Nanobody variants against a Parcubacteria transglycosylase SLT domain-containing protein

A tryptophan, set in a helix among methionine, glycine and lysine, is the most distinctive residue of this site on a transglycosylase SLT domain-containing protein from the Parcubacteria group. The site also takes in several glutamates and an N-terminal strand. All structures and outcomes here are computed predictions, untested in the laboratory.

Target sequence: MKVVEITSVASVEEAIAAEAKAEGVSPTLAKSIAFCESTNRQYIANGQVLRGKKNPADVGLFQINEKYHLEKSRELGFDIYTSEGNIGYAMWLLKNEGSRHWNPSRRCWQA

Starting nanobody: EVQVVESGGGLVQPGGSLRLSCAASGFSFSTGLVRVGWYRQAPGNQHERVAIISSGGTTTYPDSVKGRFTISRDNAKNTGYLQMNSLKSEDTAVYYCATQRLLPDLIIKEYWGQGTQVTVSS

Computed backbone of the complex, before any changes:
């Protein structure tokens, strides 16, 4: 049994845009939120996950608050401490619950 | 070791139905960002996308099969499906399942099976 495997590498913006498109949410909105929340960073220089300065429970690219979201993200199979899981869960939130989870930064991403 | 295996192809009369299966192993549909797609290739033609289902369950189809084909997935069984109804001679092709995963460090891995033949003929 033979599998054909193709490998490529995405930038953060490309991965966000692709997942937003796949889920039917605005790629422009998704990219703007990630830029405003983390400047497109999942990790800090030493390899640890990026956390919010004001609220250390806010995690990664989309600054997902682990206190409110960790259980649901795990139920859905997204690891928010990774780039792909953070993106995936954020797209699920945008699709199912809208942008309200990022209201505190709305002045940045809605401009 | 990743494996992707298509099954369910065969010979069917026009107007008939077939259900294709795409069984994957070596990774989990339940974890992360896994997209499942079905593609087909008739002799002398390029691959044509016929159905995509996203990790969130969003489906897309080209006009040529819309309303006749339905993609679904069962994450517990690590299996994707293509229900093909109202088959036409134009649907004759080798049907391929492709799965796409977004991995850590934003590595994209795409895995293609070897295909299953679908023949629609009187």
């Amino acid at each position: 049994m033979k599998v054909v495997e193709i490998t490529s590498v995405a930038s953060v913006e490309e991965a966000i845009a692709a997942e937003a498109k796949a889920e039917g949410v605005s790629p422009t909105l998704a990219k703007s939120i990630a830029f405003c929340e983390s400047t497109n960073r999942q990790y800090i220089a030493n390899g640890q996950v990026l956390r919010g300065k004001k609220n250390p429970a806010d995690v990664g690219l989309f600054q997902i608050n682990e206190k409110y979201h960790l259980e649901k993200s795990r139920e859905l199979g997204f690891d928010i401490y990774t780039s792909e899981g953070n993106i995936g869960y954020a797209m699920w939130l945008l699709k199912n619950e809208g942008s309200r989870h990022w209201n505190p930064s709305r002045r940045c991403w809605q401009a | 070791e990743v494996q992707v295996v298509e099954s369910g192809g065969g010979l069917v009369q026009p107007g008939g139905s077939l259900r294709l299966s795409c069984a994957a192993s070596g990774f989990s549909f339940s974890t992360g960002l896994v997209r499942v797609g079905w593609y087909r290739q008739a002799p002398g033609n390029q691959h044509e996308r016929v159905a995509i289902i996203s990790s969130g369950g969003t489906t897309t189809y080209p006009d040529s099969v819309k309303g006749r084909f339905t993609i679904s997935r069962d994450n517990a069984k690590n299996t994707g499906y293509l229900q093909m109804n109202s088959l036409k001679s134009e649907d004759t092709a080798v049907y391929y399942c492709a799965t796409q995963r977004l991995l850590p460090d934003l590595i994209i891995k795409e895995y293609w099976g070897q295909g299953t033949q679908v023949t629609v003929s009187s």

Numbering is sequential along each chain and follows no antibody scheme. In the starting model, CDR1 and CDR2 faced the target's helices, while CDR3 paired backbone to backbone with its strand. Each candidate was made from the current lead, initially this nanobody, and all mutations were in the binder.

1. The mutation p.Lys109Val replaced a CDR3 lysine that formed a salt bridge with target Glu5 and a hydrogen bond with target Thr7. The candidate ranked lower and was set aside. It could not be placed reliably on the target, so the lost polar contacts are only a tentative explanation.

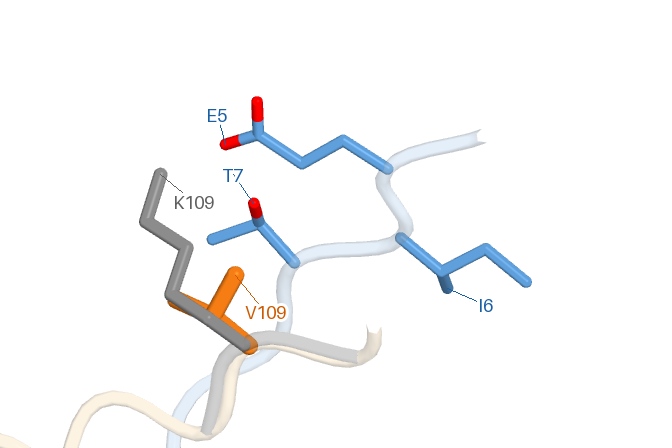
The mutation p.Lys109Val beside target Glu5, Ile6 and Thr7, with the old side chain gray, the new one orange and target residues blue. Throughout, dashed lines are the polar contacts of just the one model drawn; the text follows the consensus of the predictions, so the two can differ.

2. In CDR2, p.Gly56Leu added a side chain where glycine had hydrogen-bonded through its backbone to target Glu23 and Lys95. Predicted affinity rose, and this became the current lead. Leucine lay against target Glu23, Phe78 and Trp92, probably burying aromatic surface that glycine could not cover.

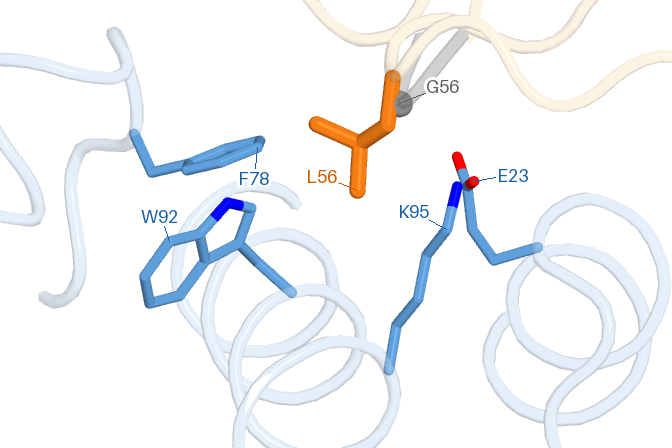
The mutation p.Gly56Leu with target Glu23, Phe78, Trp92 and Lys95.

3. Two CDR3 mutations came together, p.Pro104Ser and p.Tyr111Arg. The proline had rested against target Glu84, and the tyrosine against target Val3 and Glu5. The pair was predicted to be beneficial, and both were carried forward. Ser104 only grazed Glu84, whereas Arg111 formed a salt bridge with Glu5, and binder Leu56 now also reached target Met91. The charge pairing may have helped, but neither mutation was tested alone.

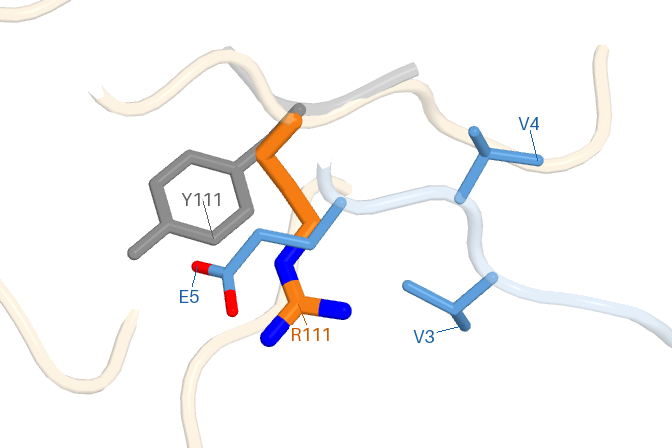
The mutation p.Tyr111Arg with target Val3, Val4 and Glu5.

4. This candidate combined p.Leu56Phe with p.Arg111Tyr. The leucine had touched target Glu23, Phe78, Met91 and Trp92, and the arginine had paired with target Glu5. The modelled interaction got weaker, so neither was kept. Phe56 covered the same patch plus target Lys95 but lacked the backbone hydrogen bond to Glu23, while Tyr111 traded the salt bridge for contact with target Val3. Either change could have contributed.

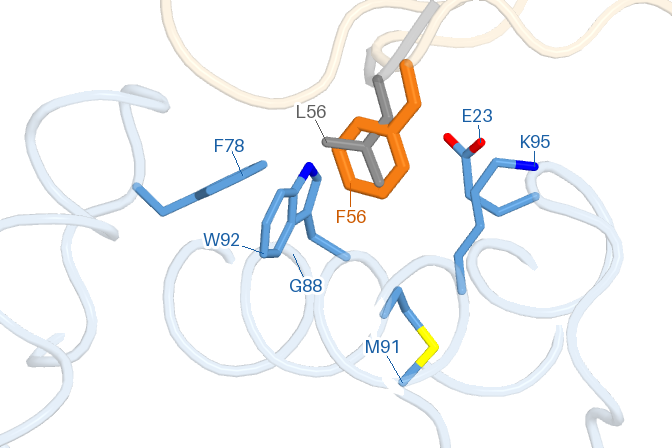
The mutation p.Leu56Phe among target Glu23, Phe78, Met91, Trp92 and Lys95.

5. With p.Leu103Gly, CDR3 lost a side chain that had only brushed target Glu84. The candidate ranked higher and became the current lead. Glycine made equally little contact, although binder Val4 now met target Val3. The contacts do not really explain the gain; glycine may have let the loop settle more easily.

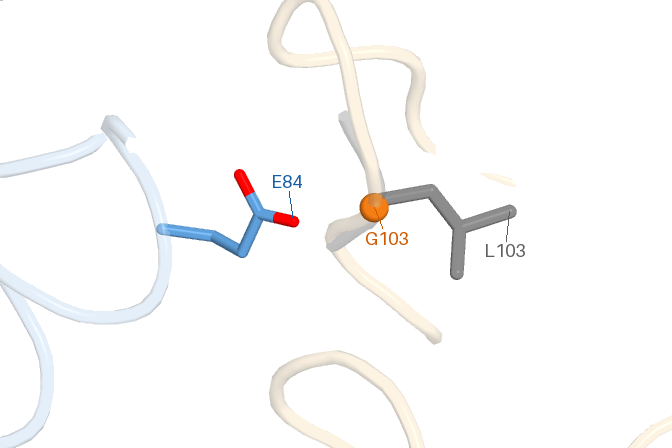
The mutation p.Leu103Gly near target Glu84.

6. In CDR1, p.Leu33Lys put a charge where leucine had nestled among target Glu19, Phe78, Glu84 and Gly88. Predicted affinity fell sharply, and leucine stayed. Rather than pairing with either glutamate, lysine lay along target Gly77 and Phe78 and hydrogen-bonded to the backbone of target Leu76. Binder Leu56 also lost its backbone bond and its Met91 contact, and binder Lys109 its salt bridge. Despite the nearby acids, this spot appears to suit a nonpolar side chain.

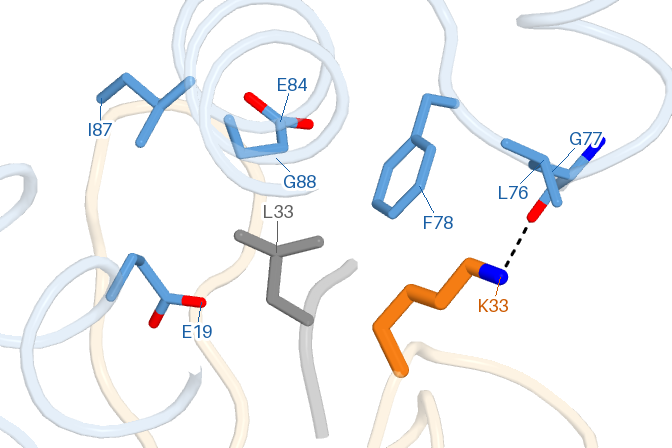
The mutation p.Leu33Lys with target Glu19, Leu76, Gly77, Phe78 and Glu84.

7. At the same position, p.Leu33Val shortened the side chain that had spanned target Glu19, Phe78, Glu84 and Gly88. It was predicted to be neutral and was not adopted. Valine kept only Glu19 and Phe78, suggesting that a smaller nonpolar contact was sufficient.

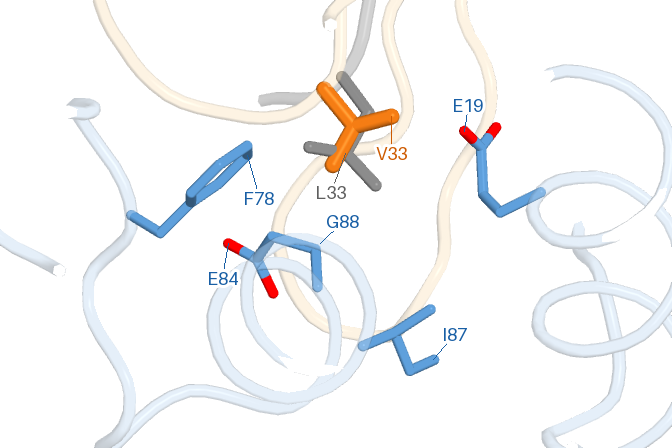
The mutation p.Leu33Val with target Glu19, Phe78, Glu84 and Gly88.

8. The mutation p.Arg111Asn removed the CDR3 arginine, which by now touched target Val3 as well as bridging to target Glu5. The ranking hardly moved, and arginine remained. Asparagine hydrogen-bonded to Glu5, so an uncharged polar partner apparently served about as well.

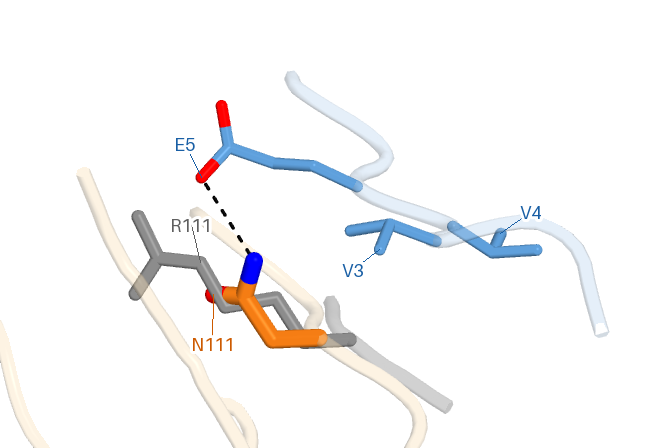
The mutation p.Arg111Asn with target Val3, Val4 and Glu5.

9. Next, p.Lys109Val was tried on the current lead, where the lysine again bonded to target Glu5 and Thr7. Predicted affinity was essentially unchanged, and the mutation was not kept. Valine simply leaned on Glu5. The contrast with candidate 1 suggests that the lysine's bonds mattered less once other parts of the binder had changed.

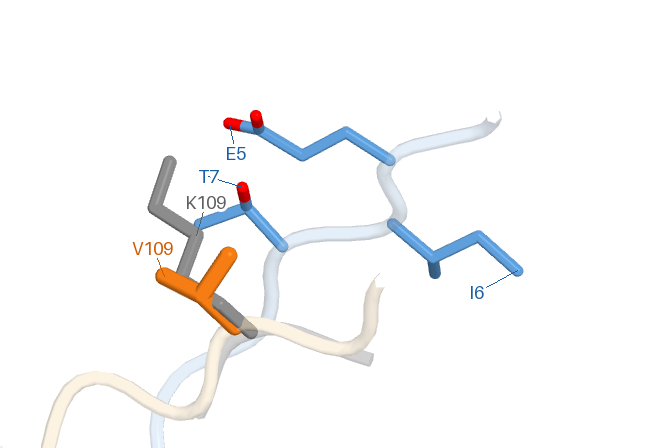
The mutation p.Lys109Val with target Glu5, Ile6 and Thr7.

10. In CDR2, p.Ser55Tyr replaced a serine that hydrogen-bonded to target Glu23. The candidate ranked about level with the current lead, which stood. Tyrosine gave up that bond but lay against target Glu23, Phe78 and Gly88, and the added packing may have offset the loss.

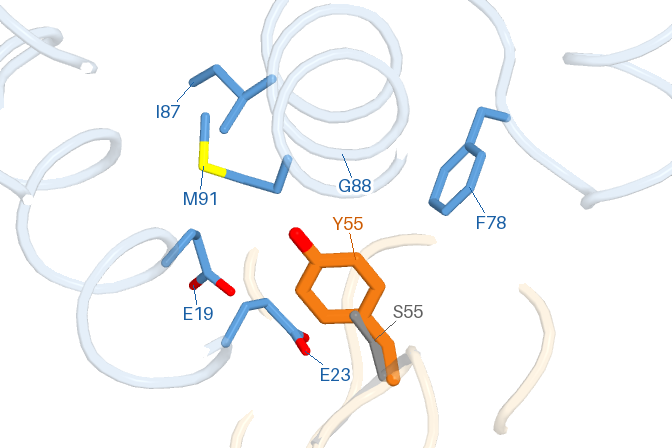
The mutation p.Ser55Tyr with target Glu23, Phe78 and Gly88.

11. The CDR1 mutation p.Arg35Gly removed an arginine that formed a salt bridge with target Glu19 and a hydrogen bond to the backbone of target Ala18. It was predicted to be strongly deleterious and was dropped. Glycine made no lasting contact, and the nanobody shifted on the target. The arginine's long, charged side chain probably helped fix the binder's orientation.

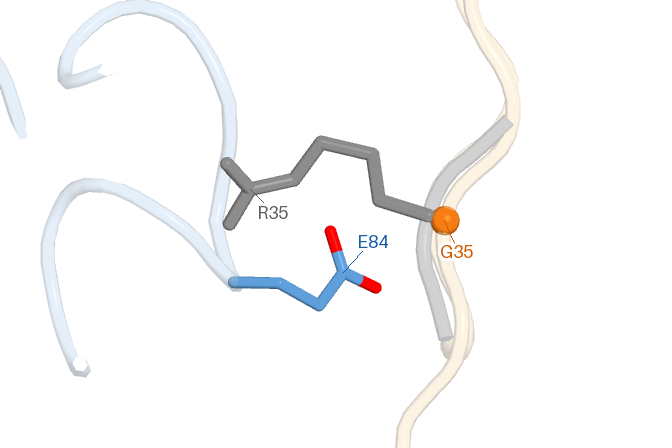
The mutation p.Arg35Gly with target Glu84, the old binder superposed on the new pose.

12. This candidate carried p.Ser54Tyr and p.Thr58Tyr in CDR2. Both original residues had hydrogen-bonded to target Glu23; the serine also touched target Ala22, and the threonine also bonded to target Lys95. The modelled interaction got much weaker, and both mutations were discarded. Tyr54 kept Ala22 and Tyr58 kept Lys95, but neither engaged Glu23, and binder Leu56 lost Glu23 and Met91. The rings probably crowded the loop away from that glutamate, though their effects cannot be separated.

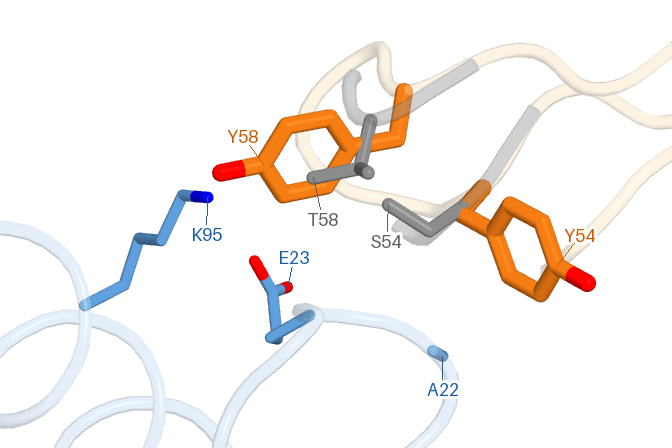
The mutations p.Ser54Tyr and p.Thr58Tyr with target Ala22, Glu23 and Lys95.

13. The pair p.Ser54Trp and p.Leu56Phe enlarged both the serine beside target Ala22 and Glu23 and the leucine on target Glu23, Phe78, Met91 and Trp92. The candidate ranked far lower and was set aside. Trp54 touched only Ala22, Phe56 missed Met91, and binder positions 54, 56 and 58 all lost their hydrogen bonds to Glu23. Binder Lys109 lost its salt bridge too. Added bulk again seems to have disturbed CDR2, with neither mutation clearly responsible alone.

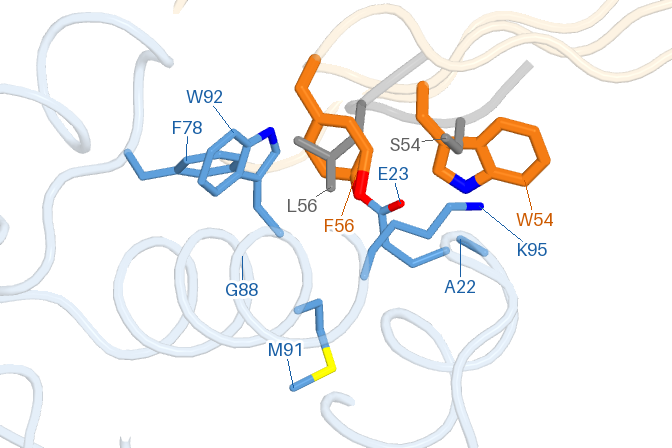
The mutations p.Ser54Trp and p.Leu56Phe with target Ala22, Glu23, Phe78, Met91 and Trp92.

14. With p.Thr58Gln, a longer polar side chain replaced the threonine bonded to target Glu23 and Lys95. The effect was predicted to be neutral, and threonine stayed. Glutamine bonded to Lys95 and still lay against Glu23. A new backbone hydrogen bond from binder Ser55 to Glu23 may have made up for the one lost.

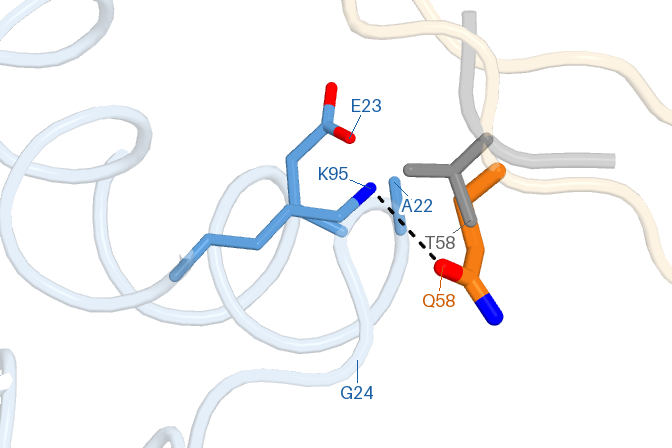
The mutation p.Thr58Gln with target Ala22, Glu23, Gly24 and Lys95.

15. In CDR1, p.Gly32Ala added a methyl group to a residue that had only skimmed target Glu84. Predicted affinity fell, so glycine was retained. Alanine found no consistent partner; elsewhere, binder Leu106 gained contact with Glu84 and binder Val4 lost target Val3. These changes explain little, and the loop may need glycine's small size or backbone freedom.

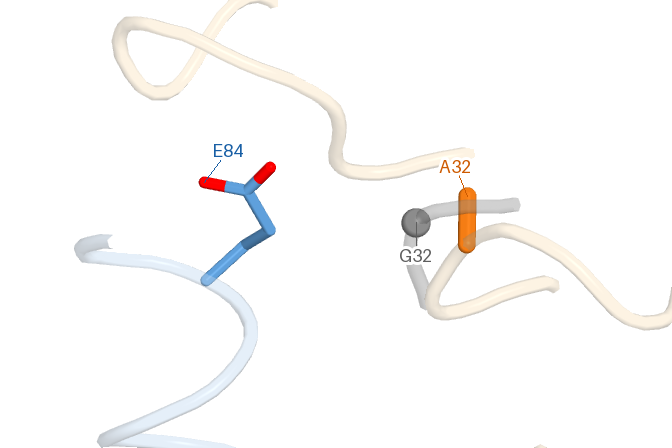
The mutation p.Gly32Ala near target Glu84.

16. The CDR3 mutations p.Ser104Pro and p.Ile107Thr altered a serine that grazed target Glu84 and an isoleucine that brushed target Thr7, Ser8 and Val9. The modelled interaction held steady, leaving the current lead in place. Both new residues made equally faint contact, consistent with these side chains contributing little.

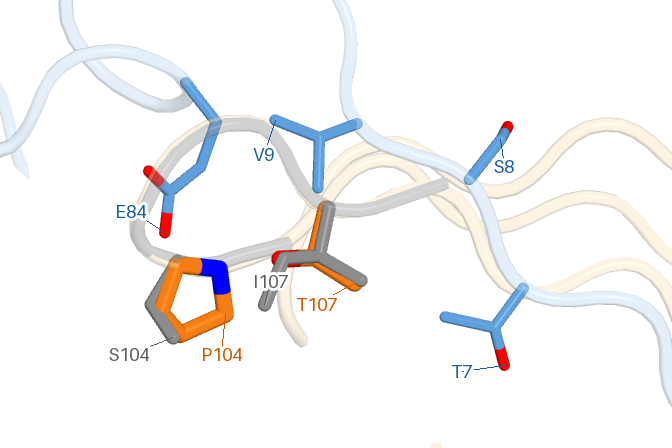
The mutations p.Ser104Pro and p.Ile107Thr with target Thr7, Ser8, Val9 and Glu84.

17. Here p.Leu56Phe was made alone, replacing the leucine seated against target Glu23, Phe78, Met91 and Trp92. It was predicted to be deleterious and was not kept. Phenylalanine preserved those contacts and the backbone bond to Glu23, but binder Leu33 lost target Glu84 and binder Gln114 lost target Met1. The local contacts do not explain the drop, though a rigid ring may fit less comfortably. This mutation could also account for the result of candidate 4.

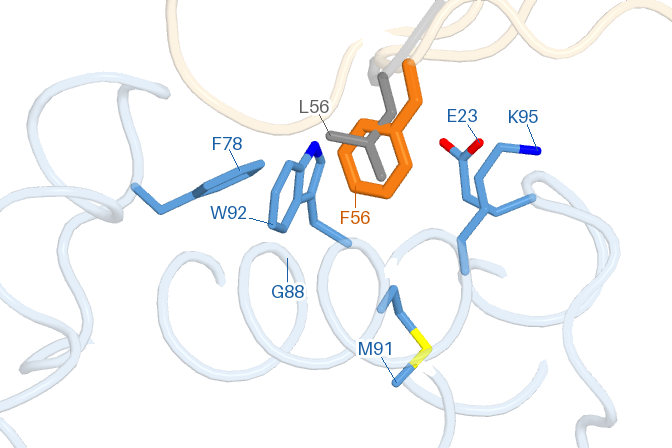
The mutation p.Leu56Phe with target Glu23, Phe78, Met91 and Trp92.

Candidate 5 was the best design overall and ranked far above the start. It carried p.Gly56Leu, p.Leu103Gly, p.Pro104Ser and p.Tyr111Arg, and its interface was predicted with confidence.

Final nanobody: EVQVVESGGGLVQPGGSLRLSCAASGFSFSTGLVRVGWYRQAPGNQHERVAIISSLGTTTYPDSVKGRFTISRDNAKNTGYLQMNSLKSEDTAVYYCATQRLGSDLIIKERWGQGTQVTVSS

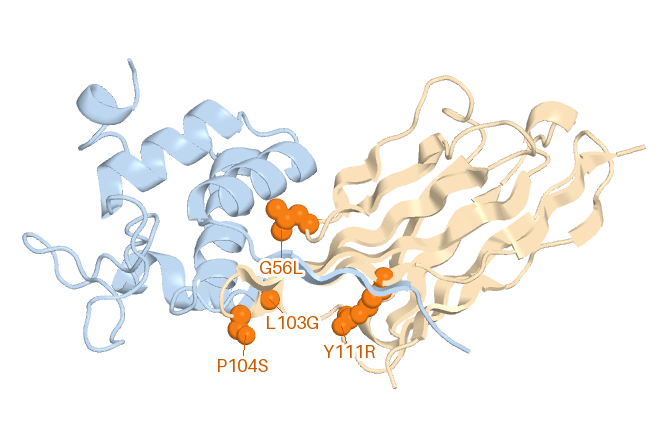
The final complex, with the target pale blue, the binder pale orange and side chains that differ from the start as orange spheres.

On the target's helices, the predictions favor a binder that surrounds target Glu23 with hydrogen bonds from a compact CDR2, as binder Ser54, Ser55, Thr58 and the Leu56 backbone did. At binder position 56, leucine suited the patch of target Phe78, Met91 and Trp92 better than glycine or phenylalanine. In CDR1, they favor leucine or valine at 33 and arginine at 35, facing target Glu19. Glycine was preferred at binder positions 32 and 103, despite making almost no contact.

Along the target's strand and adjoining loop, binder Leu106, Ile108, Glu110 and Trp112 supplied the modelled backbone pairing, although none was varied. Nearby side chains had some latitude: arginine or asparagine served at 111, and valine matched Lys109 only in the later background. The predictions argue against lysine at 33, removing the Arg35 side chain, and paired aromatic substitutions involving position 54 that cost CDR2 its bonds to target Glu23, even though a single tyrosine at 55 or glutamine at 58 was tolerated.